Our target is the AMIN-like domain-containing protein from Frankia.

Target sequence: MSLRSAPNVENGVRFQRLVLEFTGGVPGYRAGFVPQVIRPGSGAPLPLAGQADFELVLTSTAAHDDQGASTLRTAPDGTGQSGLSYALAGDFEGTVHIGVGLGHVGGFRVVELTAPDRLAVDFLS

Starting binder: QSLRERREEFYELAARARPDEDFEIEIGPLGEVPREAGSARPRIVIGFPPARSDEEALANIRFALSVPEVRRAFERALRERRAQ

Modelled complex:
Amino acid sequence: MSLRSAPNVENGVRFQRLVLEFTGGVPGYRAGFVPQVIRPGSGAPLPLAGQADFELVLTSTAAHDDQGASTLRTAPDGTGQSGLSYALAGDFEGTVHIGVGLGHVGGFRVVELTAPDRLAVDFLS
Amino acid sequence: QSLRERREEFYELAARARPDEDFEIEIGPLGEVPREAGSARPRIVIGFPPARSDEEALANIRFALSVPEVRRAFERALRERRAQ
């Protein structure tokens, strides 16, 4: 899988879009604002900028190849490039945890896309 | 029409919005968005927290309607209501 983010404007509405691209179809997932994103392996807090934490947990997927090298095509965290902070919290046992740091708890949408298979997570600015 | 009235109308229509043949659509109060793999149609889910102001509520509505698939579902629901 791969990950990228960018600011966006649609019909006068400004939002930040985090896009995940998959080669085996969109996996199962759980997404939502949480009090704090933690690293599942250690239990330690994931450092994120902003005052609100959002967690995306993907099942039956990995962000590394057979040699353990990262398959993320963007930097592991994208602070400052797209107007949101994000980082990999964990990637093991077929589960990927991604944390997103935002300025506030606000509107969000999760849009499944095809050709190619992607998951877009949009955060209202 | 007041911002509160627009918000109430939006939620009424959201409750009646039906997925079309190409997409599943869900609109509701904020919460976790669980999803099992293997759905036959792509899914669009829109969540938002309790609005802190009328302006935020309107922004949430505009955010939802900026997605063409959502707009189509709302337009269909509105047409069906007027046909009653």
């Amino acid at each position: 899988m791969s990950l990228r983010s960018a600011p966006n404007v649609e019909n006068g509405v400004r939002f930040q879009r985090l896009v995940l691209e998959f080669t085996g179809g969109v996996p199962g997932y759980r997404a939502g604002f949480v009090p704090q994103v933690i690293r599942p392996g250690s239990g330690a807090p994931l450092p994120l900028a902003g005052q609100a934490d959002f967690e995306l947990v993907l099942t039956s997927t990995a962000a590394h190849d057979d040699q353990g090298a990262s398959t993320l095509r963007t930097a592991p965290d994208g602070t400052g490039q797209s107007g949101l902070s994000y980082a990999l919290a964990g990637d093991f046992e077929g589960t990927v945890h991604i944390g997103v740091g935002l300025g506030h708890v606000g509107g969000f949408r999760v849009v499944e896309l095809t050709a190619p298979d992607r998951l877009a997570v949009d955060f209202l600015s | 029409q007041s911002l509160r009235e627009r918000r109430e109308e939006f939620y009424e229509l959201a409750a009646r919005a039906r997925p079309d043949e190409d997409f599943e659509i869900e609109i509701g109060p904020l919460g976790e968005v669980p999803r099992e793999a293997g759905s036959a149609r792509p899914r669009i889910v829109i969540g938002f927290p309790p609005a802190r102001s009328d302006e935020e509520a309107l922004a949430n509505i505009r955010f939802a309607l900026s997605v063409p698939e959502v707009r189509r579902a709302f337009e269909r629901a509105l047409r069906e209501r007027r046909a009653q």

Every structure and binding effect here is computed, and would need testing at the bench.

## Candidate 1: position 33

We begin with V33I, in the binder's second strand, and predicted binding is essentially unchanged. Val33 makes a backbone hydrogen bond with target Ala31 and rests against Phe108. The larger isoleucine gives up both and only grazes target Tyr29, so the contacts don't explain the tie. The starting design remains the current lead.

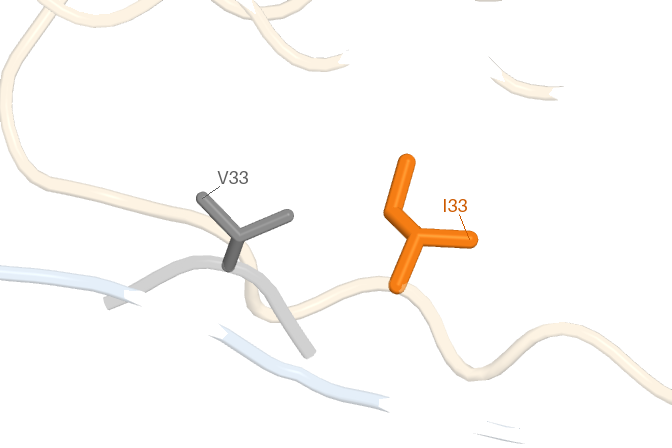
V33I, with the old binder overlaid on the new pose, shows the old side chain in gray and the new in orange; target residues, blue in close-ups, are too distant to appear. Only one of the repeated predictions is pictured each time, with dashes for its possible hydrogen bonds; the text counts only contacts that most of the models share.

## Candidate 2: positions 23, 32 and 43

F23Y, E32R and R43Y together leave predicted binding about level. Binder position 23 has no steady contact either way. Arg32 loses the glutamate's salt bridge to target Arg30, while Tyr43 still bonds to target Glu112 through its backbone. Binder Ile44 loses its packing, but Val45 and Asn60 gain contacts, perhaps compensating. We keep the current lead.

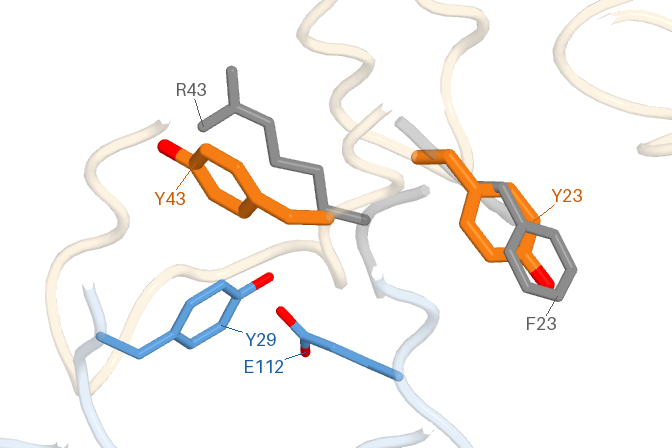
R43Y and F23Y, shown with target Tyr29 and Glu112.

## Candidate 3: position 44

With I44V, predicted binding hardly moves. Both residues, in the binder's third strand, lie against target Val111, so a smaller hydrophobic group seems sufficient. Elsewhere, binder Arg62 gains contact with target Val13 and Ile46 loses target Arg109. The change is not kept.

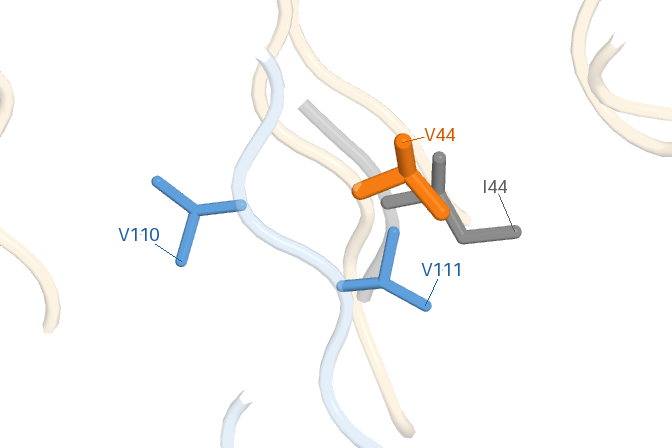
I44V beside target Val110 and Val111.

## Candidate 4: position 63

F63Y makes predicted binding much weaker. From the binder's second helix, Phe63 nestles among target Val13, Phe15, Gly107, Phe108, Arg109, Asp122 and Leu124. With tyrosine, no reliable bound arrangement emerges. The added hydroxyl may lack room or a hydrogen-bond partner in this largely hydrophobic site. Phenylalanine stays.

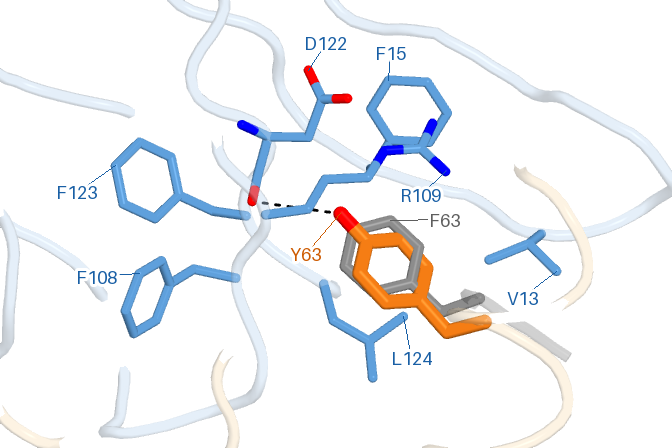
F63Y among target Val13, Phe15, Phe108, Arg109 and Leu124.

## Candidate 5: position 32

For E32D, predicted binding is stronger. The shorter aspartate, in the second strand, preserves the salt bridge to target Arg30 but no longer packs against it. Binder Arg43 also adds a backbone hydrogen bond to target Glu112. That may help, though the contacts offer no clear reason to prefer the shorter acid. This becomes the current lead.

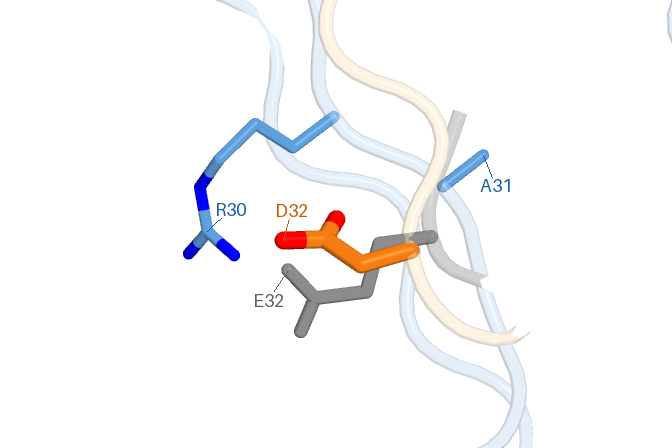
E32D next to target Arg30 and Ala31.

## Candidate 6: positions 35, 48 and 63

Combine R35A, F48I and F63N, and predicted binding is far weaker. In the current lead, Arg35 lies against target Tyr29 and forms a salt bridge with Glu112, while binder Phe48 meets target Gly107. The candidate cannot be placed with confidence. Losing that charge and the Phe63 ring could both hurt, but we cannot separate the effects. None is kept.

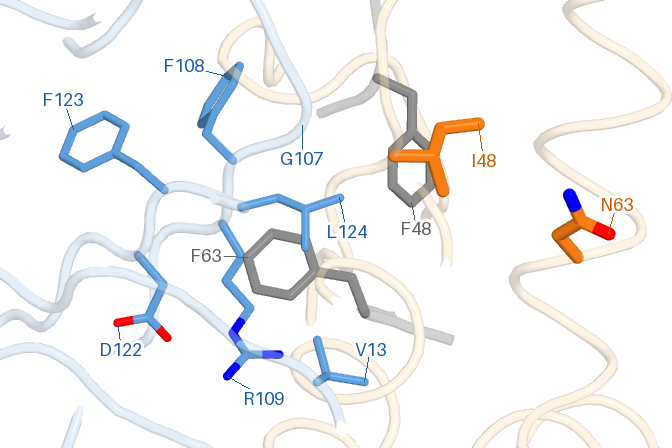
F63N and F48I, overlaid on the earlier pose, with target Val13, Gly107, Phe108 and Leu124.

## Candidate 7: position 63

F63E gives much weaker predicted binding. The ring's broad contact with the target gives way to an uncertain placement. Target Arg109 might offer a charge partner, but burying an acid beside hydrophobic residues and target Asp122 is probably costly. The current lead stands.

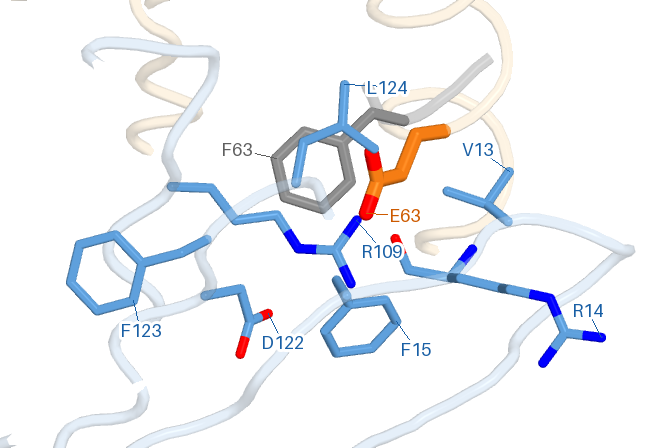
F63E, overlaid on the earlier pose, near target Phe15, Arg109, Asp122 and Leu124.

## Candidate 8: positions 35, 43 and 59

Predicted binding weakens with R35Q, R43Y and A59R. There is no trustworthy pose to inspect. Neutral glutamine cannot reproduce Arg35's salt bridge to target Glu112, and a bulky arginine replaces an alanine that just brushed target Leu124. Tyr43 was tolerated in candidate 2, so the other changes look more suspect. We discard all three.

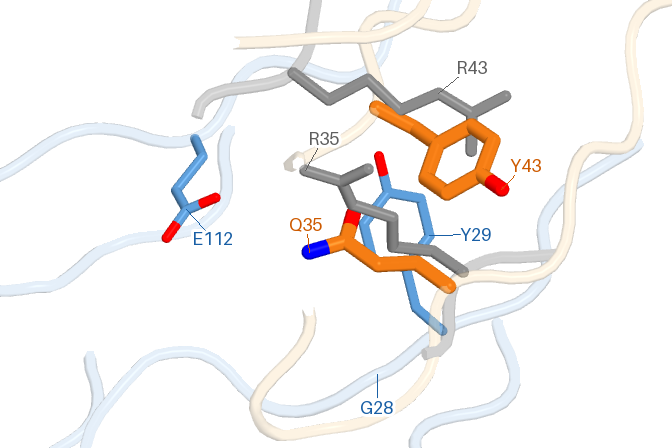
R35Q and R43Y with target Gly28, Tyr29 and Glu112.

## Candidate 9: position 44

Under I44K, predicted binding is weaker. Isoleucine sits against target Val111, whereas the lysine version finds no convincing placement. Since valine was tolerated, this spot probably wants a hydrophobic, strand-favoring residue rather than a flexible, charged one. Ile44 stays.

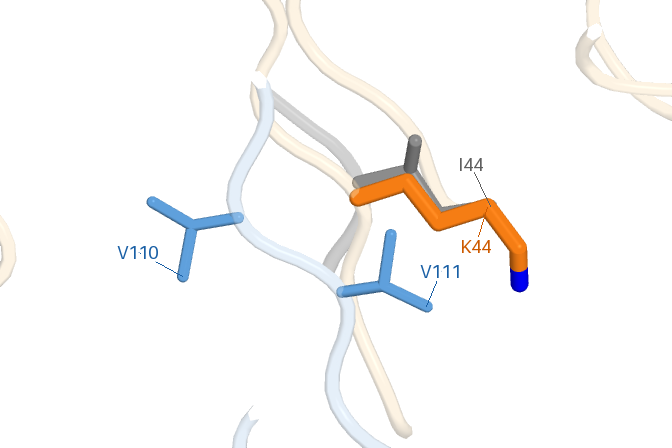
I44K beside target Val110 and Val111.

## Candidate 10: position 52

R52K has no appreciable effect on predicted binding. This binder loop residue only skims target His104 as arginine, and has no lasting contact as lysine. The charge is conserved and there seems little to lose. The current lead is unchanged.

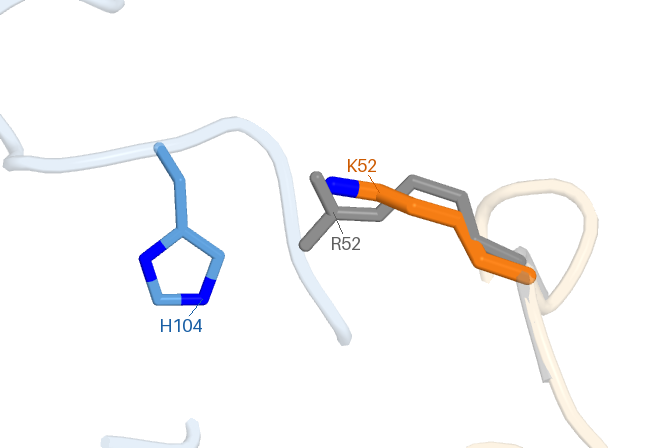
R52K near target His104.

## Candidate 11: positions 46 and 61

Pairing I46V with I61M strengthens predicted binding. Valine, in the third strand, leans on target Arg109 as isoleucine did. Position 61, in the second helix, has no steady target contact before or after. Binder Arg43 gains a hydrogen bond to target Tyr29, so the benefit may be indirect, and neither change can claim it alone. Both enter the current lead.

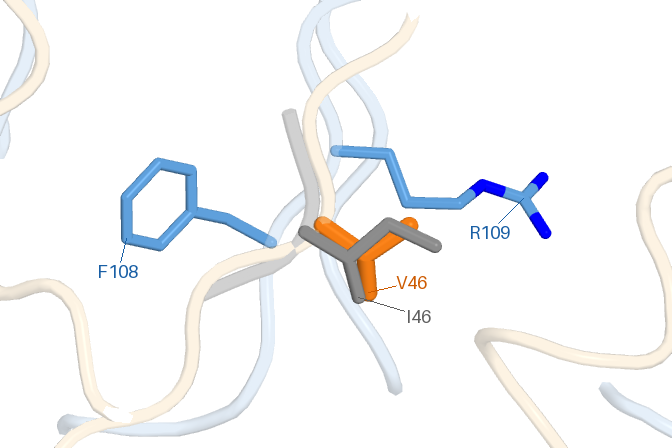
I46V with target Phe108 and Arg109.

## Candidate 12: positions 32, 42 and 62

Next come D32I, P42A and R62I, and predicted binding is much weaker. Ile32 loses the aspartate's contact with target Arg30, and Ala42 loses the proline's contact with target Glu112. Ile62 sits more closely on target Val13, but binder Val33, Arg43 and Phe63 each shed an interaction. The combination may loosen the fit along both strands, and we set it aside.

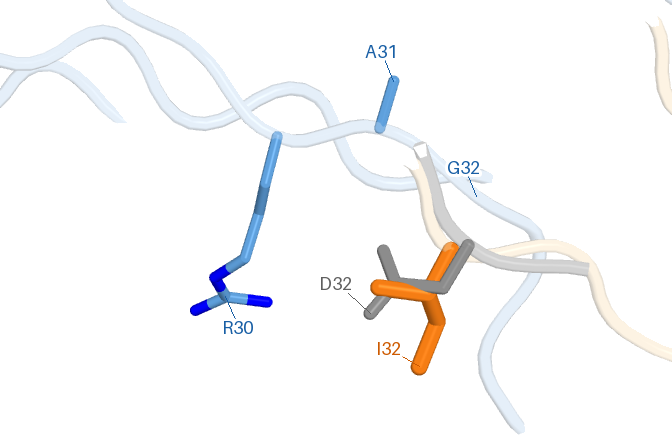
D32I alongside target Arg30, Ala31 and Gly32.

## Candidate 13: positions 48, 49 and 60

F48D, P49K and N60T yield far weaker predicted binding. In the current lead, Pro49 rests on target Val105 and Gly106, while binder Phe48 and Asn60 lightly touch target Gly107. The new complex is too uncertain to read. Putting charges beside this uncharged target loop may be the problem, though no change is isolated. The current lead stays.

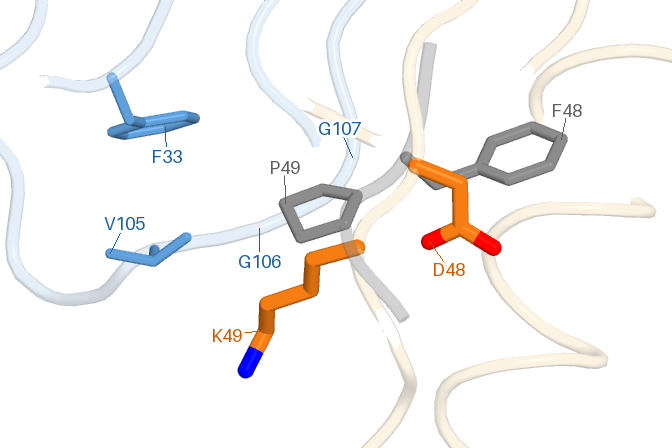
P49K and F48D near target Phe33, Val105, Gly106 and Gly107.

## Candidate 14: positions 7, 32 and 34

With R7L, D32E and P34E, predicted binding is stronger. Position 7, in the first helix, has no steady target contact either way. Glu32 restores a salt bridge to target Arg30 that the current lead had lost, and Glu34 packs against that arginine, which proline only grazed. Binder Arg43 loses its bond to target Tyr29.

Acids around Arg30 plausibly help, but aspartate beat glutamate earlier, so we cannot credit the longer side chain itself. All three changes carry forward.

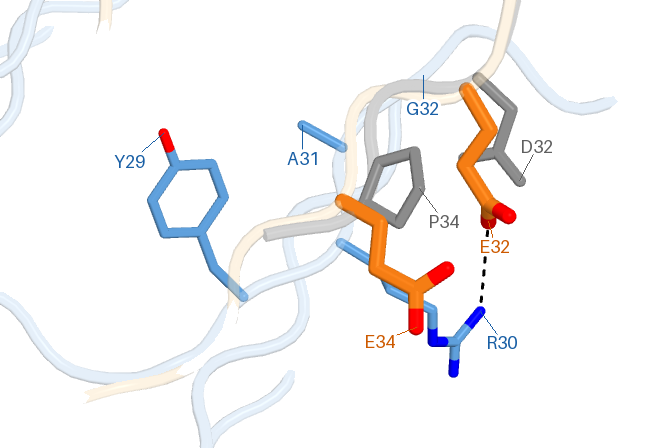
D32E and P34E with target Tyr29, Arg30 and Ala31.

## Candidate 15: position 46

V46I, a return to the original residue, makes predicted binding stronger. Position 46 still lies against target Arg109. Meanwhile, binder Phe48 settles onto target Gly107, and binder Arg62 gains packing and a backbone hydrogen bond with target Asn11. The extra methyl may seat the binder better, which suggests valine was not the source of candidate 11's gain. This is now the current lead.

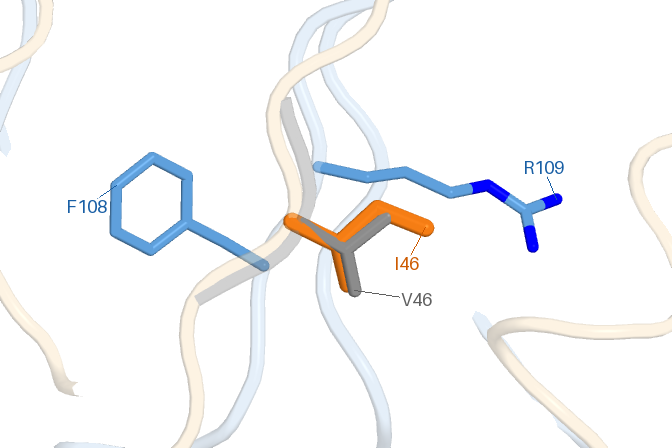
V46I with target Phe108 and Arg109.

## Candidate 16: positions 35 and 63

Predicted binding is much weaker after R35W and F63L. Tryptophan keeps the backbone bond and packing with target Tyr29 but forfeits the Glu112 salt bridge. Leucine still reaches target Phe108, Arg109 and Leu124, yet misses Val13, Phe15 and Asp122. Hydrophobicity alone may not fill this site, although the changes are tested together. Neither is kept.

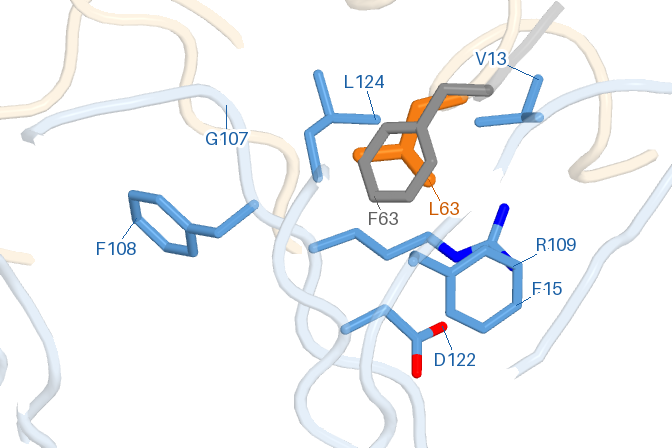
F63L among target Val13, Phe15, Phe108, Arg109 and Leu124.

## Candidate 17: positions 6, 47 and 66

R6L, G47P and S66A leave predicted binding far weaker. Binder position 6 has no steady contact in either form. Pro47 touches target Phe108 but loses glycine's backbone hydrogen bond to it, as we might expect of a residue without an amide hydrogen. Ala66 gains contacts with target Glu10 and Asn11 but loses serine's bond to Arg109, and binder Arg62 lets go of Asn11. Disrupted strand pairing is a plausible cause. We keep the current lead.

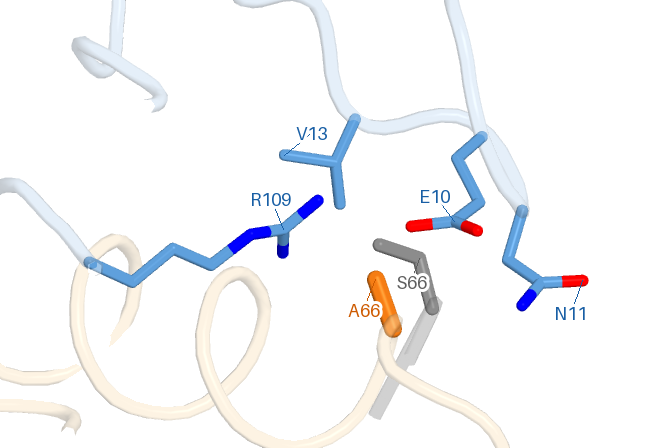
S66A with target Glu10, Asn11, Val13 and Arg109.

## Candidate 18: positions 35, 62 and 63

For R35Y, R62L and F63V, predicted binding is much weaker. Tyr35 holds on to target Tyr29 but loses Glu112, which now forms a salt bridge with binder Arg43. Leu62 withdraws from target Asn11 and Val13, and little Val63 retains only target Leu124. The second helix seems to lose most of its hold, and the candidate is dropped.

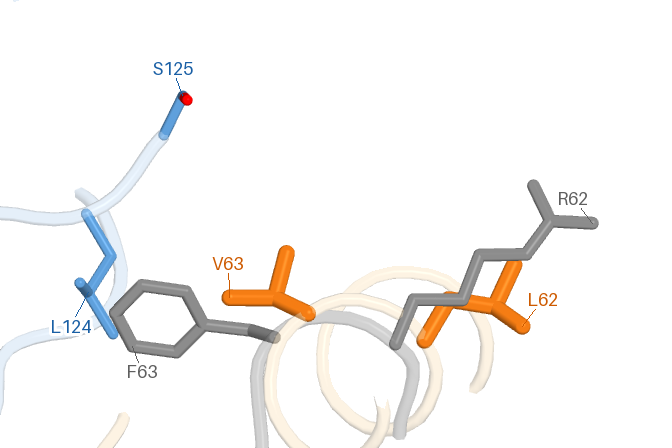
F63V and R62L, with the old binder overlaid on the new pose, near target Leu124 and Ser125.

## What the predictions favor

The best design is candidate 15, with a confidently modelled interface and much stronger predicted binding than the start. Its net changes are R7L, P34E and I61M, and only Glu34 among them was seen to contact the target.

Final binder: QSLRERLEEFYELAARARPDEDFEIEIGPLGEVEREAGSARPRIVIGFPPARSDEEALANMRFALSVPEVRRAFERALRERRAQ

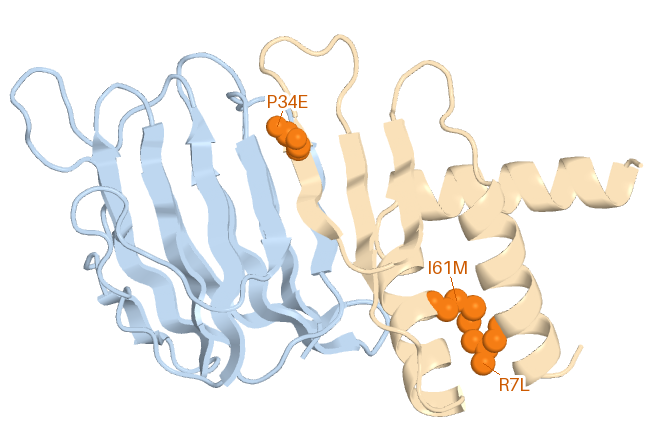
The whole final complex, with the target pale blue, the binder pale orange and side chains that differ from the start as orange spheres.

The predictions favor binder strands that pair backbone to backbone with the target: Val33 and Arg35 with target Ala31 and Tyr29, and Arg43, Val45 and Gly47 with target Glu112, Val110 and Phe108. Proline at 47 looks risky. They also favor isoleucine or valine at binder position 44, against target Val111, and isoleucine at 46, against target Arg109.

The clearest preference is phenylalanine at binder position 63, among target Val13, Phe15, Phe108 and Leu124. Tyrosine and glutamate each sharply weaken predicted binding, as does every combination with a smaller residue there.

Around that core, the predictions lean toward acids at binder positions 32 and 34 facing target Arg30, arginine at 35 facing target Glu112, and retaining Pro49, Arg62 and Ser66, though these preferences rest mostly on combined changes. Above all, they argue against polar groups at 63, lysine at 44 and breaks in the strand pairing.